Design steps for an antibody against a heme-binding beta-barrel protein

A tryptophan in a strand of a small beta barrel stands out at this site, because a binder can cover it with aromatic side chains. Around it lie other aromatic residues and several charged ones. The target is a THAP4-like heme-binding beta-barrel domain-containing protein from the Telluria group; the sequence shown may be one domain of it. The binder is an antibody Fv, a heavy chain (H:) paired with a light chain (L:).

Target sequence: MFSLDDFAQLQFLEGRWKGVAPYGKEFFEEYTRPEPAVFQSHRFPDSAFTGHTDGATISLKDGEVISQWGEYTWKASSIGADSAAFEPVNAPSQFVWRRVDDATLEARQHWTADGKAQEFTLQLTKLN

Starting design: VH: EVQLVESGGGLVQPGGSLRLSCAASGFSSRFFYITWVRQAPGKGLEWVSVIDTDGDTSYADSVKGRFTISRHNSKNTLFLQMNSLRAEDTAVYYCARWWEFGPEPVWGQGTTVTVSS VL: DIQMTQSPSSLSASVGDRVTITCRASQSINNYFNWYQQKPGKAPKLLIFAVDKLATGAPSRFSGSGSGTDFTLTISSLQPEDFATYYCQQITSDGKMTFGQGTKLEIK

Co-folded model of the target and the binder:
Amino acid sequence: MFSLDDFAQLQFLEGRWKGVAPYGKEFFEEYTRPEPAVFQSHRFPDSAFTGHTDGATISLKDGEVISQWGEYTWKASSIGADSAAFEPVNAPSQFVWRRVDDATLEARQHWTADGKAQEFTLQLTKLN
Amino acid sequence: EVQLVESGGGLVQPGGSLRLSCAASGFSSRFFYITWVRQAPGKGLEWVSVIDTDGDTSYADSVKGRFTISRHNSKNTLFLQMNSLRAEDTAVYYCARWWEFGPEPVWGQGTTVTVSS
Amino acid sequence: DIQMTQSPSSLSASVGDRVTITCRASQSINNYFNWYQQKPGKAPKLLIFAVDKLATGAPSRFSGSGSGTDFTLTISSLQPEDFATYYCQQITSDGKMTFGQGTKLEIK
């Protein structure tokens, strides 16, 4: 069960970020907190941060923290001041956020294939 | 269940036009890259076109100027408009979706285009 | 443009054999390099992505390695269901894809 204070620790996600997708394309993402129990992300086509096309909603309800992006859903298993782990409910992999330092955020995915652990990590760089 | 279903293939004369459809179900296609890949009889896989989550498109040189990929979000469907068709465009055309952050592509069953006099 | 050349173009092997398929890029490429399996009449199936990451649903007897211009798919112990054609694939930053010409694997 997560409290509102536990949930607020996700503030390490807030800000404007630039990442590089696995195939080398830059992407731009902004996390905001529109309500005390909601964090919202938006993805942007360039560094002007205008005109987003999608976003994830992370919400606290009845002690549970759910992240939803399109049809994908995750449930938080841990939330800390510089990291959070989200277990797949309807999604292909575990998603782990880790704030490495003031300028760097890691988005890490974990899954298994035929009993073997697999991992894929993206780095995002803070712009603002 | 996540599915992609191609349709609109058939026999067409050189110089003709055809529109392929790729109907997505079980997911919202606007959150993924959607790609067309073709395979001529007895040949390997050849990339044709992609549309990304922002609506930006890219095309193989062999089809640029003749083919147009588009996404109709309200119908969860993608299209490949093929104009000025040539015999070398004869192939099975697959649509596929892929998530730019993960390894989980989904492919359709393919639709056959035959360009012949 | 990047060309991907696979070796061999075809091979025959026995159940239980260790099989290696290579793919050479015409210039150094990033690590967004994938391997696909395709059986006759079927759509391609992803086996390996990002050089060495095993895709969900792929058997662990498949592994990938390589960097720069030289990449390898290995099947540690060939099974009857591995009869297929294998393709390497590279994706550039603008979303363009390049496939190798394919390697047809026949089971003796």

Residues are numbered sequentially along each chain, not by an antibody scheme. Residues without a prefix belong to the target. The tryptophan is W69. Near it are Y72 and the loop residues G70 and E71; Y23, K25 and R43 offer a second aromatic and two positive charges, while W111 and F120 lie beneath the light chain. Every structure here is a computed model and every ranking a computed prediction; no binding has been tested in the laboratory. Each step changes the best design so far, called the incumbent, and is ranked against it by predicted binding.

Step 1. Problem: What does the substitution H:W99H do in CDR-H3, where W99 packs against W69, Y72, P92 and Q109? Solution: The variant ranks lower, and the starting design remains the incumbent. H99 keeps only Y72, and the binder settles differently: H:F101 gains W69, while H:F31 loses D54, W69 and G70. Histidine is smaller and more polar than tryptophan, which probably leaves this largely aromatic patch less well covered.

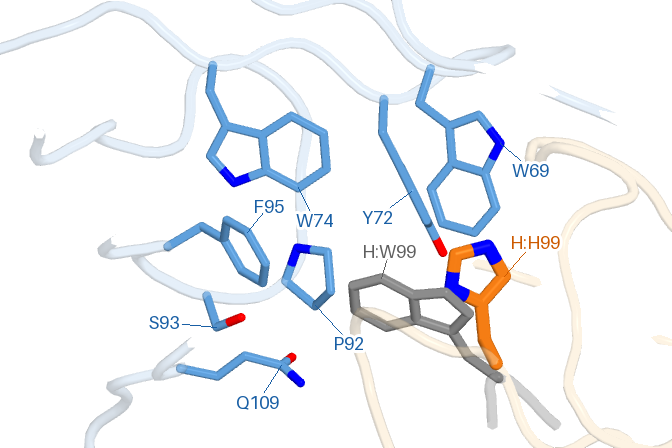
Close-up of H:W99H, with the old side chain in gray, the new one in orange and target residues including W69, Y72, P92 and Q109 in blue. The close-ups each come from a single predicted structure, whose polar contacts are dashed; some don't hold up in repeat predictions, and the text doesn't count them.

Step 2. Problem: One position along, H:E100 touches Y23 and forms a salt bridge with R43. How does the substitution H:E100F fare? Solution: It ranks far lower, so the incumbent stands. The model gives no trustworthy placement for the variant, hence no new contacts to read. A likely factor is charge: neutral phenylalanine cannot replace the salt bridge with R43.

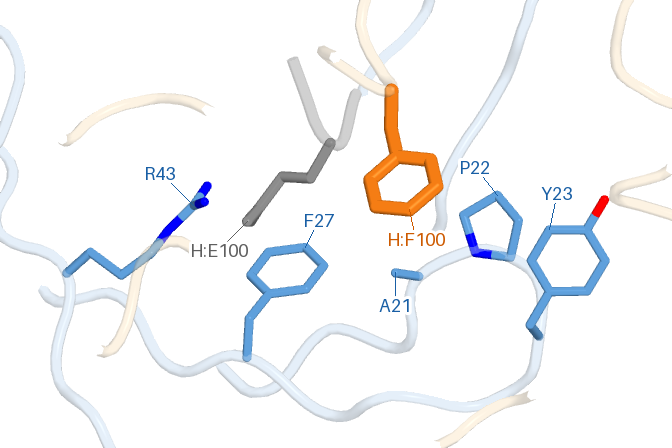
Close-up of H:E100F, old side chain gray and new one orange, with target residues A21, P22, Y23, F27 and R43 in blue.

Step 3. Problem: H:F101, also in CDR-H3, packs against F27 and L122, and its backbone hydrogen-bonds to Q109. What follows from H:F101S? Solution: Far lower is where this one ranks, and the incumbent is kept. S101 holds no lasting contact with the target, and the binder shifts. H:R30 now pairs with E29 and reaches W69, but also sits near the like charge of R43; H:F31 loses D54, W69 and G70. Serine is small and polar, so it probably cannot fill the nonpolar space phenylalanine occupied.

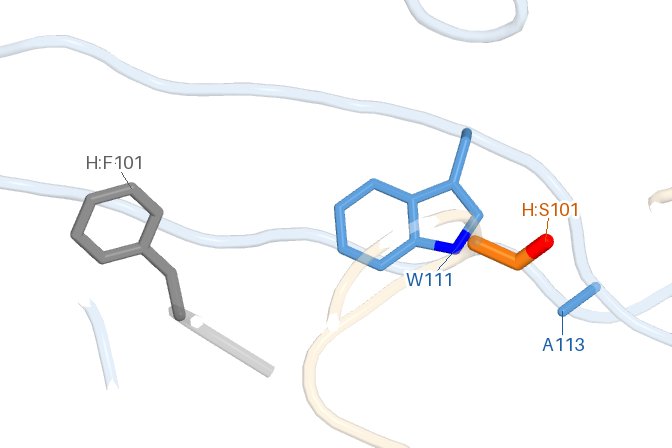
Close-up of H:F101S, with the old binder laid onto the new pose and target residues W111 and A113 in blue.

Step 4. Problem: In CDR-H1, H:F31 lies against D54, W69 and G70. What does H:F31Y change? Solution: The variant ranks higher and becomes the incumbent, carrying Y31 forward. Y31 keeps all three contacts and adds a hydrogen bond to D54, while neighboring H:R30 gains a salt bridge with D54. Tyrosine is aromatic like phenylalanine but has a hydroxyl, which likely suits a spot where a tryptophan and an acidic residue lie side by side.

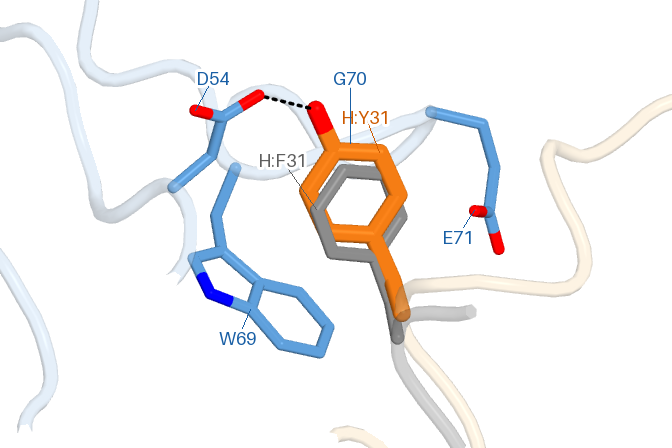
Close-up of H:F31Y, old side chain gray and new one orange, with target residues D54, W69, G70 and E71 in blue.

Step 5. Problem: H:E100 still touches Y23 and pairs with R43. Does a tyrosine, H:E100Y, serve better or worse there? Solution: It ranks lower, leaving the incumbent in place. Y100 actually touches more: A21, P22, Y23, F27, R43 and L122, with a hydrogen bond to R43. H:F101 also gains F95 and A107, and H:D54 gains P45. Against that, the salt bridges from H:E100 to R43 and from H:R30 to D54 disappear, as do the H:Y33 hydrogen bond to K25 and the H:W99 contact with Q109. Lost charge pairing may outweigh the added packing.

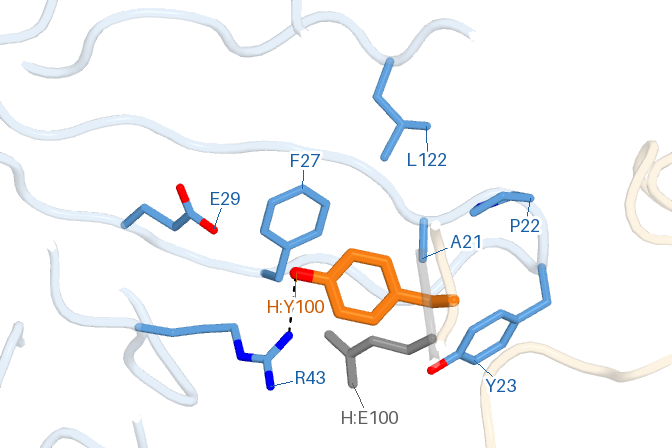
Close-up of H:E100Y, old side chain gray and new one orange, with target residues including Y23, F27, R43 and L122 in blue.

Step 6. Problem: Four substitutions arrive together, H:W98L/H:W99V/H:F101I/L:F49Y. H:W98 touches Y23; H:W99 covers W69, Y72, W74, P92 and Q109; H:F101 packs against A21, F27, R43 and L122, with its backbone bonded to Q109; L:F49, a framework residue, rests on F120. What is the combined result? Solution: The set ranks far lower and is dropped. No reliable interface is modeled, so new contacts cannot be described. Three large aromatic side chains in CDR-H3 become smaller aliphatic ones, a plausible cause, but the shares of the four changes cannot be separated.

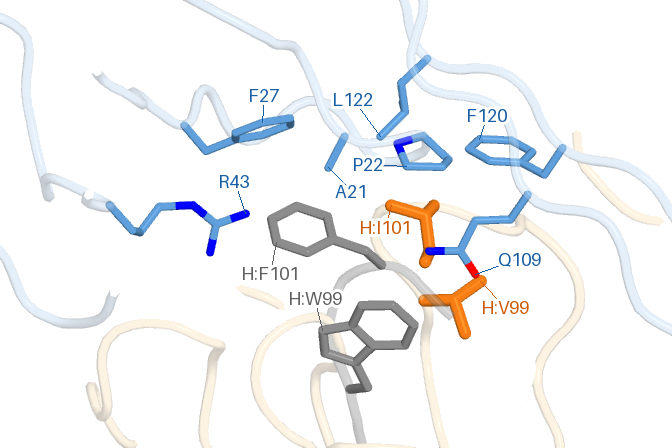
Close-up of H:F101I and H:W99V, with target residues including F27, R43, Q109 and L122 in blue.

Step 7. Problem: Another set of four is H:F101H/L:Y32T/L:D52Y/L:T56N. H:F101 has the contacts just described; L:Y32 in CDR-L1 packs against P22 and Y23; in CDR-L2, L:D52 only grazes Q118, and L:T56 makes marginal contact with W111, T112 and A113. Where does it rank? Solution: Far lower, and the incumbent is unchanged. Again the model offers no dependable placement. Two aromatic residues in good contact are replaced by more polar ones, which may matter, though no single change can be blamed.

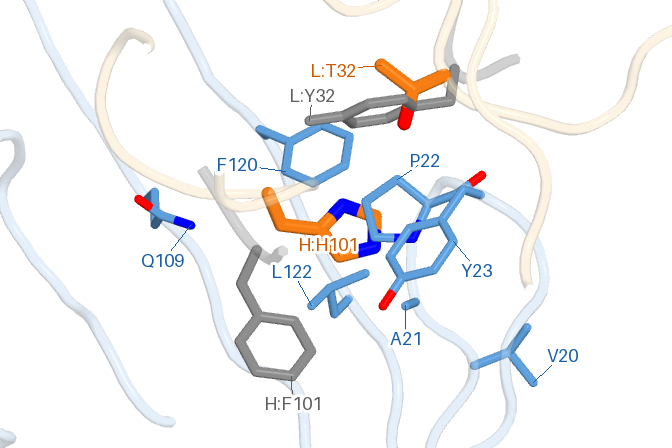
Close-up of H:F101H and L:Y32T, with the variant laid onto the earlier design's pose and target residues including P22, Y23, Q109 and L122 in blue.

Step 8. Problem: H:W99H returns, now in the design with H:Y31. Here W99 touches W69, Y72, W74, P92 and Q109. Is the result the same as before? Solution: The variant ranks far lower this time, and W99 stays. No confident arrangement emerges, so there are no new contacts to compare. The inference from the first attempt still fits: histidine is too small and polar to replace tryptophan here.

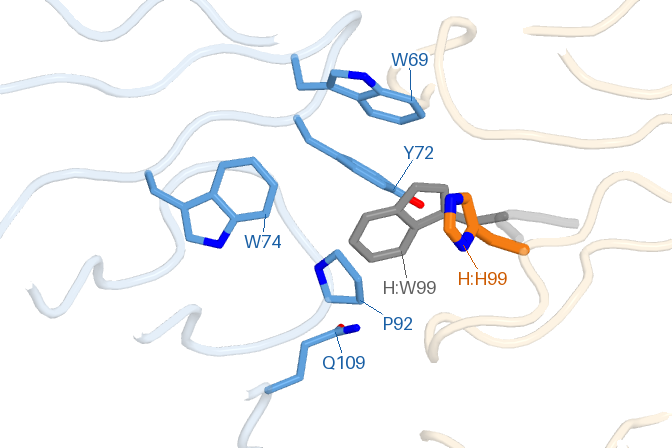
Close-up of H:W99H, with the variant laid onto the earlier design's pose and target residues W69, Y72, W74, P92 and Q109 in blue.

Step 9. Problem: On the light chain, L:S93 in CDR-L3 shares a backbone-to-backbone hydrogen bond with Y23 and touches G24. What does L:S93R do? Solution: It ranks lower; the incumbent holds. R93 keeps both contacts, and the backbone of H:S28 even gains a hydrogen bond to E71, so the contacts alone do not explain the drop. Arginine's positive charge, close to K25 in the target chain, is one possible reason.

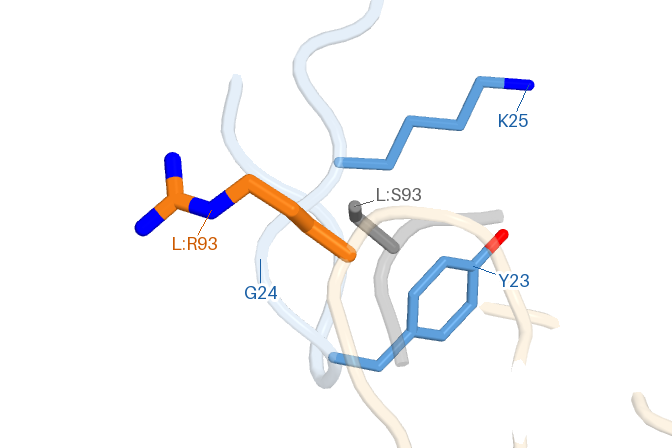
Close-up of L:S93R, old side chain gray and new one orange, with target residues Y23, G24 and K25 in blue.

Step 10. Problem: H:W99F keeps an aromatic ring at the position that covers W69, Y72, W74, P92 and Q109. Is a smaller ring enough? Solution: By prediction, no: the variant ranks far lower and is not carried forward. The modeled placement is too uncertain to yield contacts. Since phenylalanine is both aromatic and nonpolar, tryptophan's greater size seems to matter here.

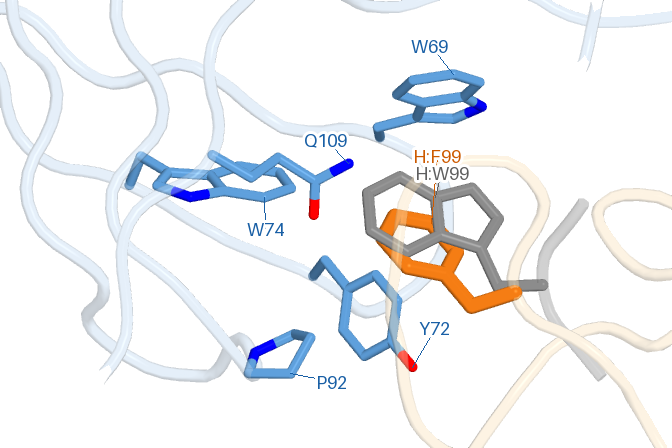
Close-up of H:W99F, old side chain gray and new one orange, with target residues W69, Y72, W74, P92 and Q109 in blue.

Step 11. Problem: H:F101 packs against A21, F27, R43 and L122, and its backbone bonds to Q109. What becomes of this with H:F101P? Solution: The design ranks far lower, and F101 remains. P101 touches only W69. H:D54 gains P45, but H:Y31 loses G70, H:F32 loses Y72 and H:Y33 loses its hydrogen bond to K25. Proline is smaller and not aromatic, so it likely fills the space poorly, as serine did.

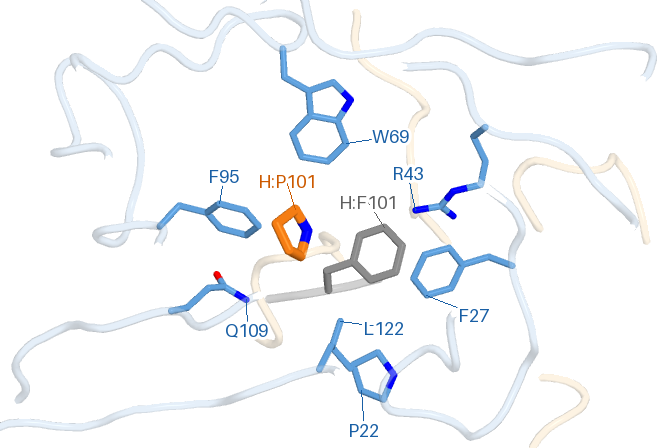
Close-up of H:F101P, old side chain gray and new one orange, with target residues including F27, W69, Q109 and L122 in blue.

Step 12. Problem: L:I91, in CDR-L3, packs against Y23. How does L:I91Y, an aromatic facing an aromatic, compare? Solution: It ranks far lower, and isoleucine is retained. Y91 still touches Y23, but the binder moves, and three contacts go: H:Y33 to K25, H:W98 to Y23, and the L:N30 hydrogen bond to the backbone of Y23. Tyrosine's extra bulk probably disturbs its surroundings.

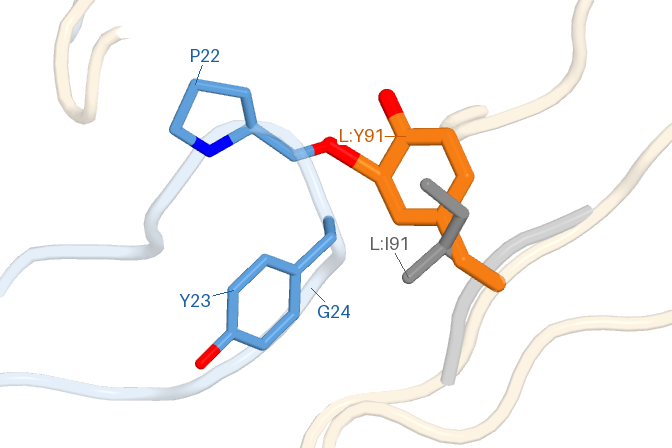
Close-up of L:I91Y, with the old binder laid onto the new pose and target residues P22, Y23 and G24 in blue.

Step 13. Problem: The next set is H:F32M/H:P103A/L:F49E/L:T56V. H:F32 packs against W69, E71 and Y72, H:P103 against W111, and L:F49 against F120; L:T56 has marginal contact with W111, T112 and A113. What is the outcome? Solution: The combination ranks far lower, so nothing is carried forward. No reliable interface is modeled. Placing a charged glutamate where phenylalanine met F120 is a plausible cost, but the effects remain entangled.

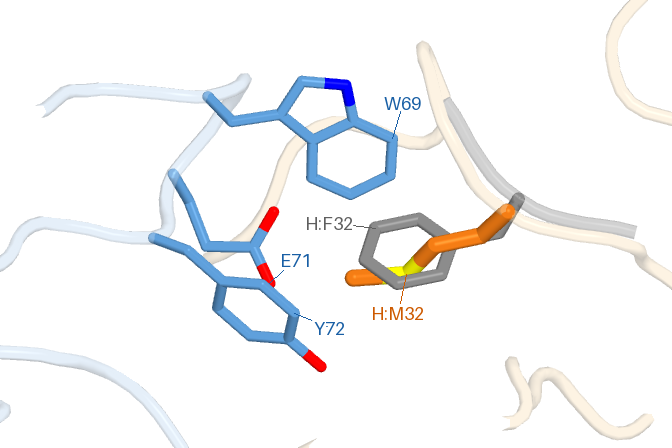
Close-up of H:F32M, with the variant laid onto the earlier design's pose and target residues W69, E71 and Y72 in blue.

Step 14. Problem: H:R30T/H:Y33D/H:E100Y/H:G102V changes CDR-H1 and CDR-H3 together. R30 pairs with D54; Y33 packs against Y23 and hydrogen-bonds to Y23 and K25; E100 touches Y23 and pairs with R43; G102 lightly meets Q109. How does the set rank? Solution: Higher, and all four substitutions join the incumbent. T30 only skims T53, and D33 keeps a hydrogen bond to Y23. Y100 packs against A21, P22, Y23, F27 and L122, V102 reaches Y72, and H:D54 gains P45, although H:W99 loses W74, P92 and Q109. Added nonpolar contact may help, but no one change earns the credit; H:E100Y alone ranked lower in the earlier background.

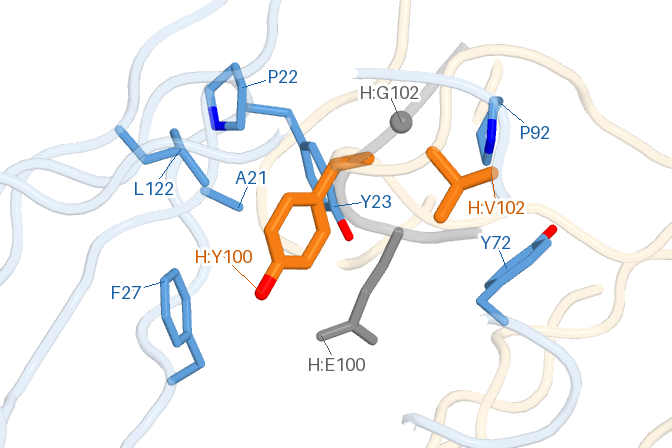
Close-up of H:E100Y and H:G102V, with target residues including Y23, F27, Y72 and L122 in blue.

Step 15. Problem: L:S93, bonded through its backbone to Y23 and touching G24, now receives a negative charge in L:S93D. Does that matter? Solution: The variant ranks level with the incumbent, which therefore stays. D93 keeps both contacts. The shared backbone bond does not depend on the side chain's identity, which may be why the change is tolerated.

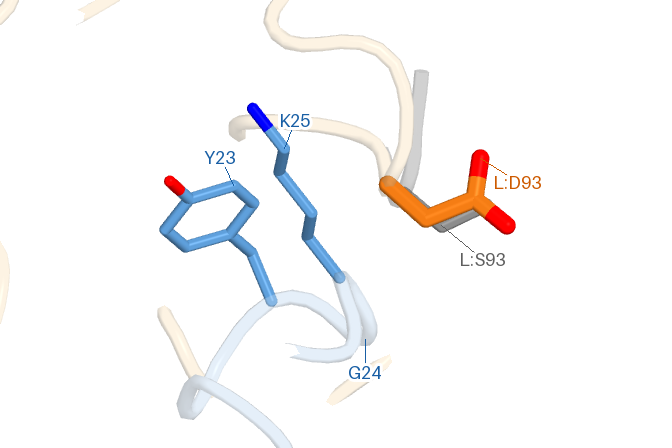
Close-up of L:S93D, old side chain gray and new one orange, with target residues Y23, G24 and K25 in blue.

Step 16. Problem: L:D52, in CDR-L2, has only a glancing contact with Q118. What does reversing its charge with L:D52R do? Solution: This ranks lower, and aspartate is kept. R52 has the same slight contact with Q118, so the contacts do not explain the result.

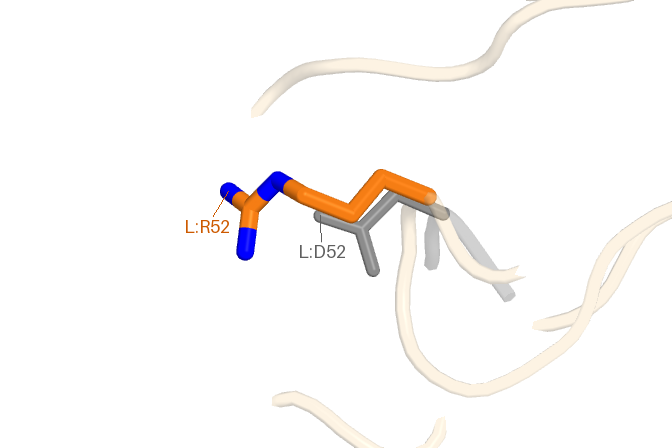
Close-up of L:D52R, old side chain gray and new one orange, with no target residue close enough to be drawn.

Step 17. Problem: In the current incumbent, H:F32 of CDR-H1 packs against W69. What does H:F32Y bring? Solution: It ranks higher and becomes the incumbent. Y32 retains W69 and adds a hydrogen bond to E71. As at H:Y31, a hydroxyl on an aromatic ring probably suits a tryptophan with an acidic neighbor.

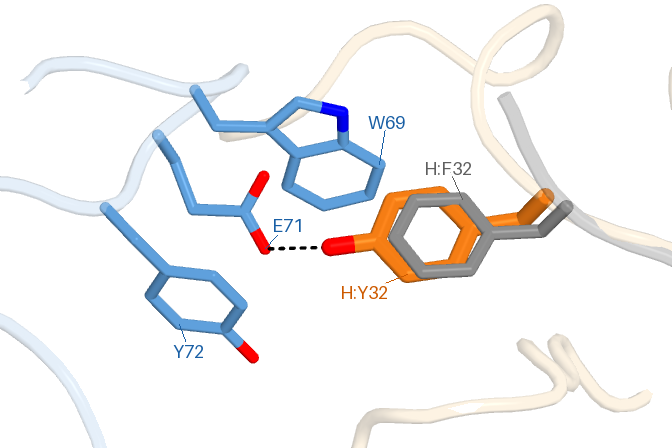
Close-up of H:F32Y, old side chain gray and new one orange, with target residues W69, E71 and Y72 in blue.

This last incumbent is the best design overall. It carries H:R30T/H:F31Y/H:F32Y/H:Y33D/H:E100Y/H:G102V, with the light chain unchanged. It is predicted to rank far above the starting design, and its interface is modeled with confidence.

Final design: VH: EVQLVESGGGLVQPGGSLRLSCAASGFSSTYYDITWVRQAPGKGLEWVSVIDTDGDTSYADSVKGRFTISRHNSKNTLFLQMNSLRAEDTAVYYCARWWYFVPEPVWGQGTTVTVSS VL: DIQMTQSPSSLSASVGDRVTITCRASQSINNYFNWYQQKPGKAPKLLIFAVDKLATGAPSRFSGSGSGTDFTLTISSLQPEDFATYYCQQITSDGKMTFGQGTKLEIK

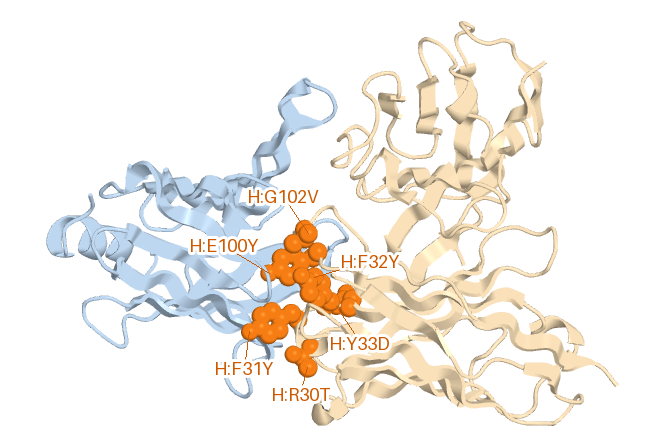
The whole final complex, with the target in pale blue, the binder in pale orange and the side chains that differ from the start as orange spheres.

What does this target want from a binder? The predictions favor a heavy chain that brings large aromatic residues to the barrel. At H:99 they favor tryptophan: histidine and phenylalanine each rank lower alone. At H:101 they favor phenylalanine, which reaches F95, A107, Q109, F120 and L122 in the final model; serine and proline alone both rank far lower, and the sets containing isoleucine or histidine do too.

At H:31 and H:32, tyrosine is favored over phenylalanine, keeping the ring against W69 while adding polarity near D54 and E71. The final model retains the H:Y32 bond to E71 but no longer shows one from H:Y31 to D54. Acidic residues suit the basic patch: H:D52 and H:D54 both pair with K25.

H:100 depends on its surroundings. Phenylalanine and tyrosine each rank lower when replacing glutamate alone, yet tyrosine belongs to the favored set with H:T30, H:D33 and H:V102. That set is best treated as a unit, since its parts were not separated.

On the light chain, the predictions favor a compact nonpolar residue at L:91 beside Y23, and no added positive charge at L:93 or L:52; aspartate at L:93 is neutral. L:Y32 and L:F49 cover P22, Y23, W111 and F120, but were changed only within sets that ranked far lower, so their individual worth remains open. Above all, the predictions advise against shrinking the aromatic core of CDR-H3.